Side-chain replacements in a minibinder against an Hsp20 family protein

The target is an Hsp20/alpha crystallin family protein from an Acidobacteriota bacterium.

Target sequence: MEAKQAMQPQPKKEPENTIFVEAEKLFDQMRDFSTHVAKRAYEFFEARGREFGHEMEDWVRAEFELMRHVPIEVTQDDTHVFVKAEVPGFAFNDIKVNVEPKLVVISGRTEKKKEEEKGKTVWTEFRSNQFMRKLPLPVEVEPQKGTAILKDGILELTFAKVPVNKGVAVEVKPA

Starting binder sequence: QKMTFEDALKEMAKLQNEMIEILEKMKEEGVDKEERIDIFMYYSKSIYAYLMPLIKEMAEEEKE

All structures and binding outcomes here are computed, with no affinity measurements behind them.

The first candidate changes the starting binder, our initial template, by F to V at position 5, I to S at 37, F to L at 40 and K to M at 45. Predicted affinity falls sharply. In the template, binder F5 rests against target K39 and Y42, while binder I37 and F40 cover target L26, F27 and M30. Smaller side chains probably bury less of this surface, but the candidate cannot be placed reliably.

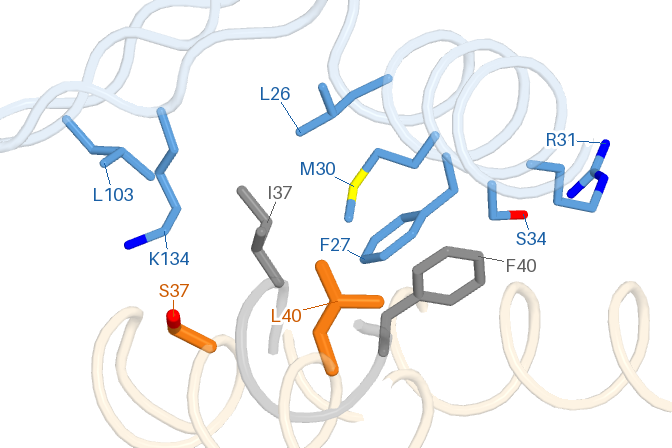
I to S at position 37 and F to L at 40, overlaid on the template's pose near target L26, F27 and M30, with old side chains gray, new ones orange and target residues blue. These views use one predicted model apiece and draw its polar contacts as dashes; the text counts only contacts that most of the models share.

With F to L at position 5 and K to F at 56, the binder is much less likely to bind, by the model. Leucine removes the ring beside target Y42, and phenylalanine replaces a lysine lying against target F52. No dependable structure emerges to show which matters.

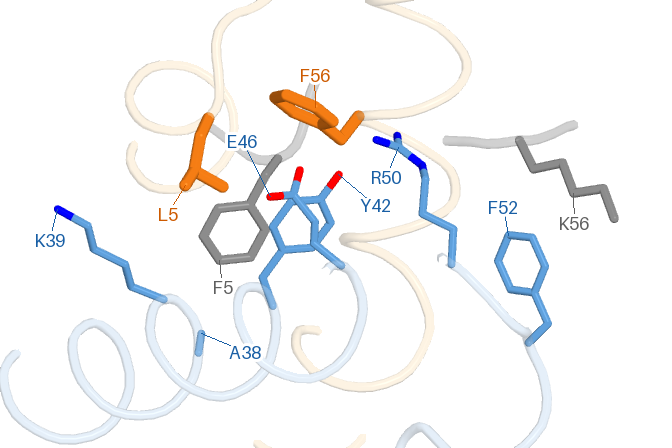
F to L at position 5 and K to F at 56, with target K39, Y42 and F52.

Combining I to N at position 20, K to M at 33, D to Q at 38 and K to Y at 45 leaves predicted affinity about level, so the template stays. Binder M33 adds contact with target A23 and F27, but the salt bridges to target E100 and K134 disappear, and binder N20 trades packing for a hydrogen bond. Gains and losses may cancel.

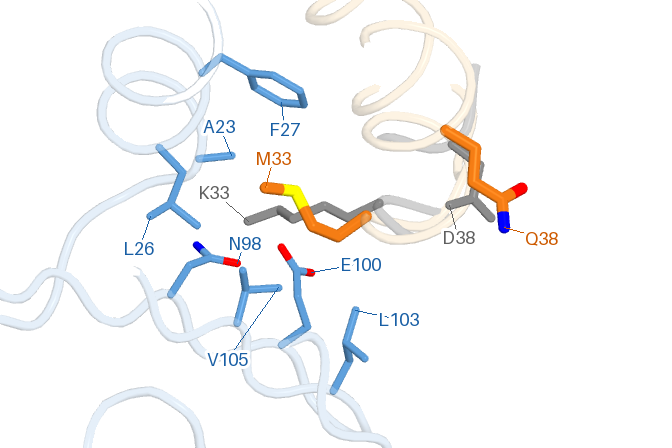
K to M at position 33 and D to Q at 38, with target A23, F27, E100 and L103.

The next candidate carries N to S at position 17, E to L at 24, R to G at 36 and P to R at 53. Predicted affinity rises, and it becomes the template. Binder E24 only grazes target F27, whereas L24 settles against target A23, E24 and F27, and binder K27 takes over the salt bridge to target E100. Binder S17 keeps a hydrogen bond to target R31, while G36 and R53 offer little contact. Leucine plausibly suits this partly nonpolar, partly acidic patch better than glutamate, though its effect is not isolated.

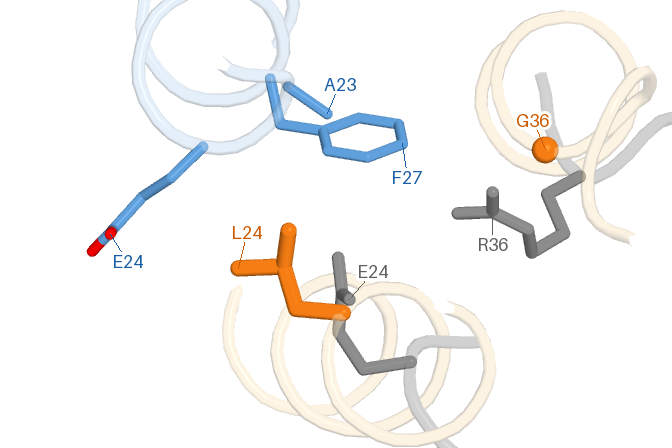
E to L at position 24 and R to G at 36, with target A23, E24 and F27.

Making F to Y at position 5, A to S at 13, I to F at 20 and L to F at 24 is predicted to destabilize the complex greatly. Binder Y5 keeps target Y42 but loses A38 and K39, and binder F24 loses target A23 and F27. The bulkier side chains seem to fit less closely.

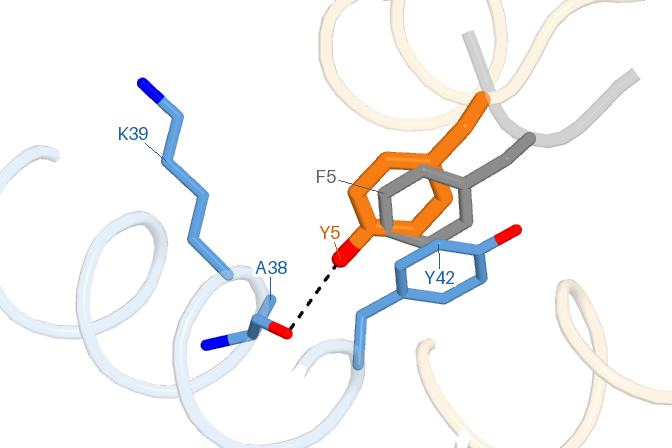
F to Y at position 5, with target A38, K39 and Y42.

For F to Y at position 40 with Y to W at 48, predicted affinity is far lower. Binder W48 keeps the same neighbors but loses tyrosine's hydrogen bond to the backbone of target Y42. Binder Y40 gains one to the backbone of target R31, yet brings a polar group to a site lined by target F27 and M30. Either could be costly.

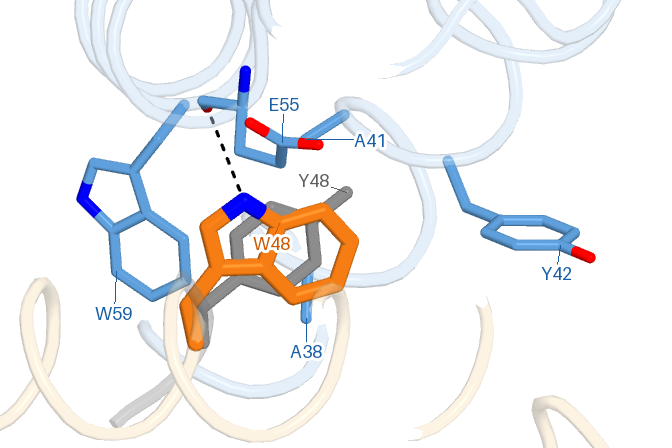
Y to W at position 48, with target A38, A41, Y42, E55 and W59.

Pairing F to E at position 5 with Q to N at 16 is expected to reduce affinity. Binder E5 hydrogen bonds to target Y42 and forms a salt bridge with R50, but no longer covers A38 and K39. Binder N16 keeps glutamine's contacts. The new polar links apparently fail to repay the lost packing.

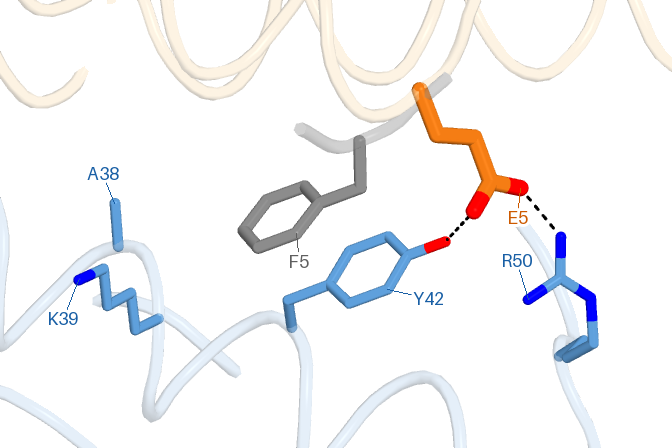
F to E at position 5, with target A38, K39, Y42 and R50.

After M to Q at position 12 and K to F at 27, predicted affinity is essentially unchanged, and neither is kept. Binder Q12 exchanges contact with target A38 for a hydrogen bond to the S34 backbone. Binder F27 gives up the salt bridge to target E100 and lies against target E24 and F27. These look like even trades.

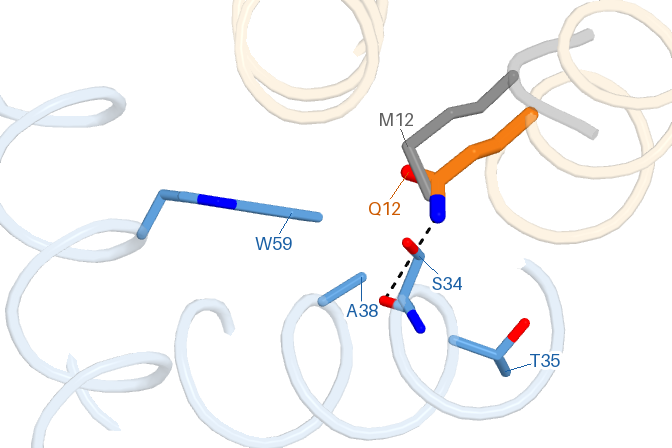
M to Q at position 12, with target S34, A38 and W59.

Another candidate has L to Y at position 23, G to Y at 36, Y to M at 48 and K to Y at 56. Predicted affinity falls steeply. Its placement is too uncertain to read contacts from. Methionine cannot reproduce binder Y48's hydroxyl bond, and the rings at 23 and 36 might crowd target F27.

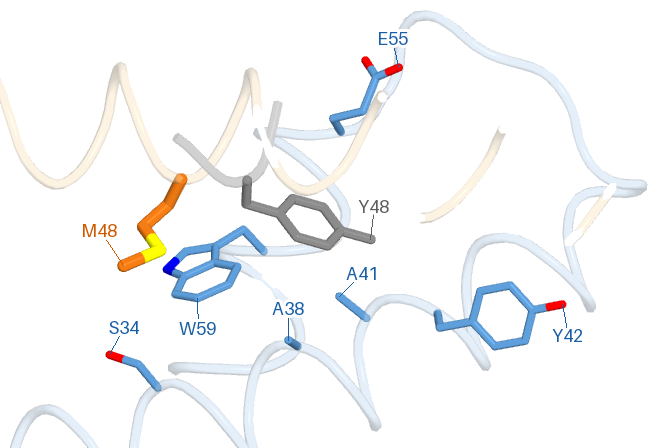
Y to M at position 48, with target A38, Y42 and W59.

Introducing K to L at position 33 and I to M at 55 is expected to enhance affinity, and both enter the template. Binder K33 by now hardly reaches target E100, while L33 nestles among target A23, F27, E100 and L103. Binder M55 loses isoleucine's contact with target F52, so filling the mostly nonpolar site around position 33 is the likelier explanation.

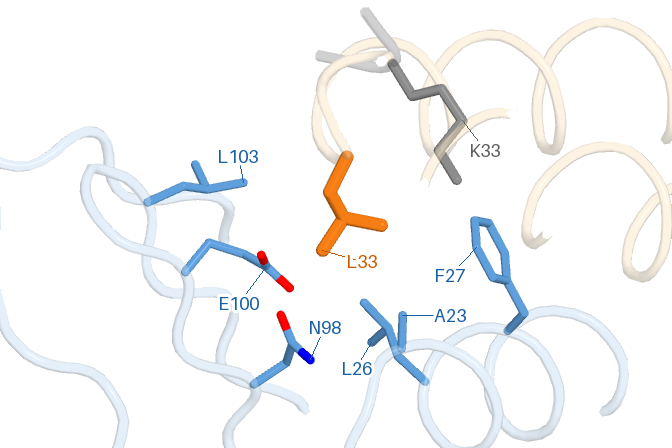
K to L at position 33, with the old binder overlaid on the new pose near target A23, F27, E100 and L103.

With L to D at position 33 and K to M at 56, predicted affinity is lower. Binder D33 gives up leucine's packing and puts a negative charge near target E100. Binder M56 still touches target F52, which suggests that the aspartate is the main problem.

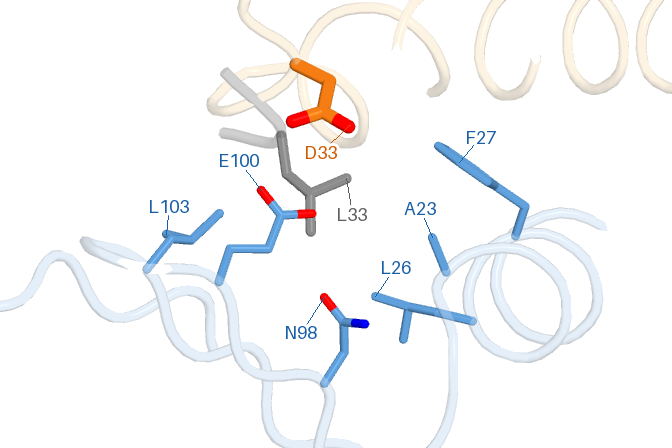
L to D at position 33, with target A23, F27, E100 and L103.

The combination of I to K at position 20 and M to H at 41 is predicted to stabilize the complex and becomes the template. Binder K20 still lies along target F27 and adds salt bridges to target E24 and D28, despite the nearby positive R31. Lysine's long, partly nonpolar chain seems suited to a ring flanked by acids. Binder H41 trades contact with target M30 and F33 for a hydrogen bond to E63, and may contribute too.

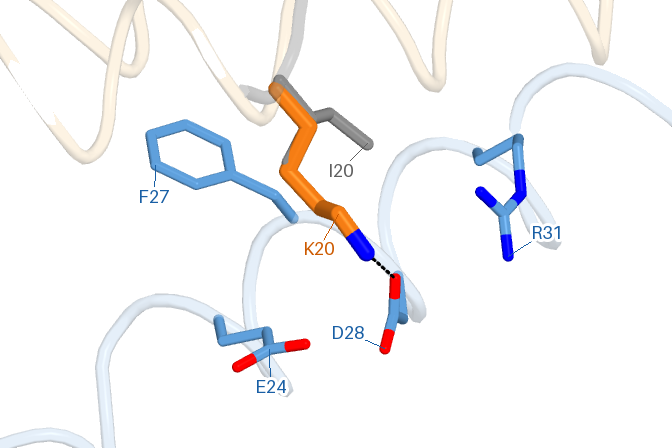
I to K at position 20, with target E24, F27, D28 and R31.

A candidate with F to L at position 5 and Y to D at 48 is far less likely to bind, by the model. Binder L5 retains only target Y42. Binder D48 retains only target W59 and loses the backbone hydrogen bond. Both are probably too small for the spaces the rings fill.

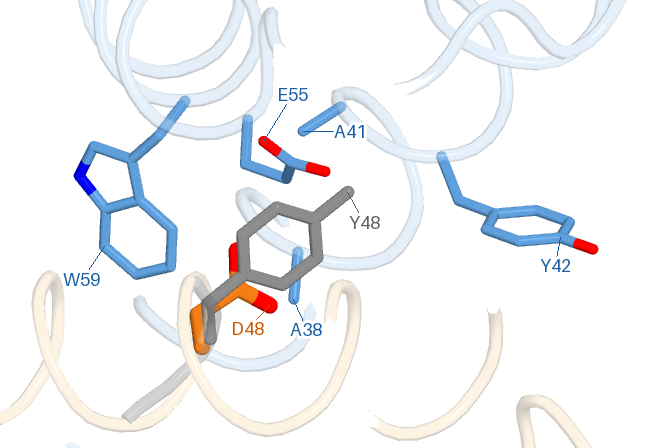
Y to D at position 48, with target A38, A41, Y42, E55 and W59.

Next come F to Y at position 5 and L to F at 23, and predicted affinity is much lower. Binder Y5 hydrogen bonds to the backbone of target A38 and K39, and binder F23 stays on target F27. Binder K20 loses its salt bridge to target E24, but the contacts do not readily explain so large a drop.

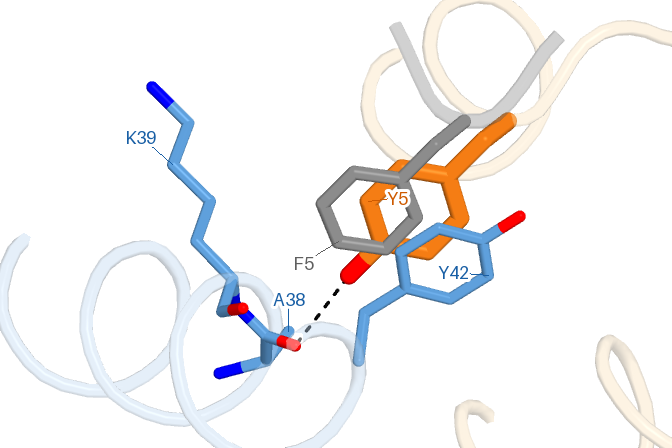
F to Y at position 5, beside target A38, K39 and Y42.

With L to I at position 23 and E to V at 34, predicted affinity falls. Binder I23 still meets target F27, while binder V34 keeps target L103 but loses K134. Removing a negative charge beside that lysine may be the cost, and both new residues are beta-branched, which helices tend to disfavor.

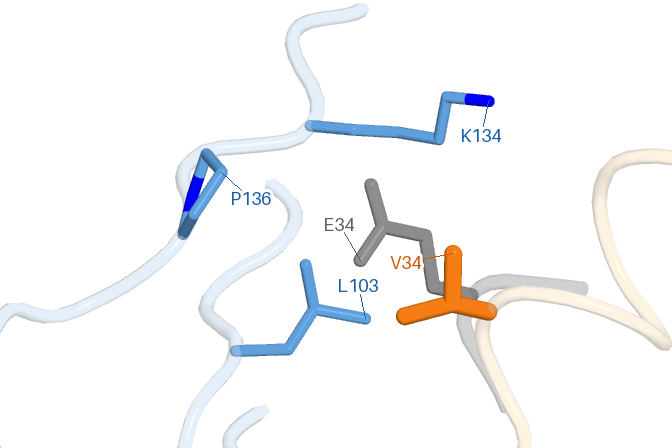
E to V at position 34, with target L103, K134 and P136.

Making L to R at position 24 and M to I at 52 is expected to reduce affinity. Binder R24 finds no lasting contact where leucine covers target A23, E24 and F27. Binder I52, shorter than methionine, no longer reaches target F45. Lost packing at either site could account for this.

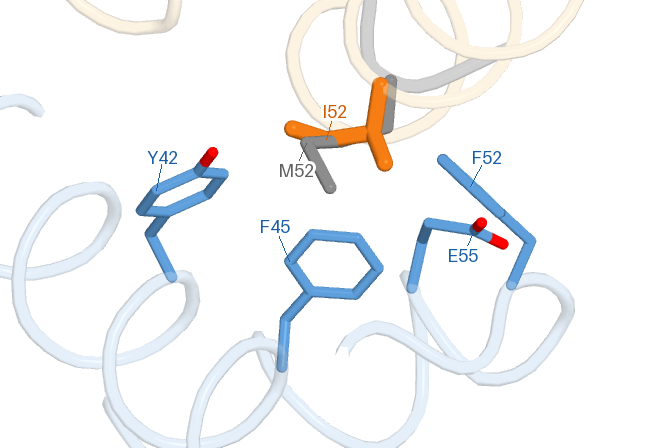
M to I at position 52, with target Y42, F45, F52 and E55.

The best design overall is the template carrying S17, K20, L24, L33, G36, H41, R53 and M55, with predicted affinity far higher than the starting binder's.

Final binder sequence: QKMTFEDALKEMAKLQSEMKEILLKMKEEGVDLEEGIDIFHYYSKSIYAYLMRLMKEMAEEEKE

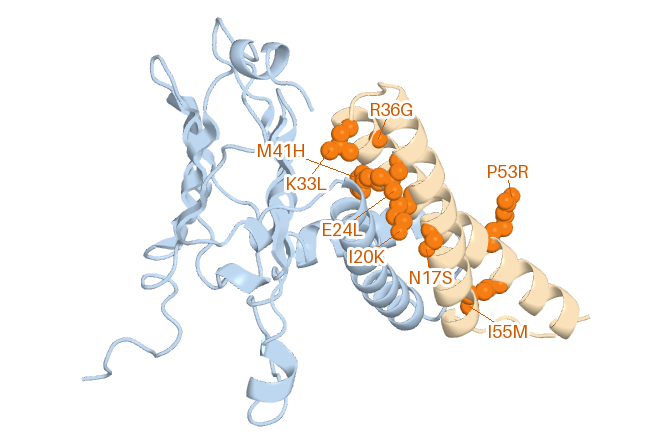
The whole final complex, with the target pale blue, the binder pale orange and side chains that differ from the start as orange spheres.

The predictions favor nonpolar cover for target A23, L26, F27 and M30, supplied by binder L23, L24, L33, I37 and F40. Around it they favor complementary polar groups: binder K20 by target E24 and D28, binder E34 and D38 by target K134, and binder H41 by target E63. Further along, they favor binder F5 against target A38, K39 and Y42, binder Y48 against target W59 with a hydrogen bond to the Y42 backbone, and binder M52 reaching target F45.

They disfavor every candidate that replaces binder F5, L23 or Y48, even conservatively, along with those placing aspartate at 33, or arginine or phenylalanine at 24. Since replacements always come in groups, these preferences for single positions remain inferences.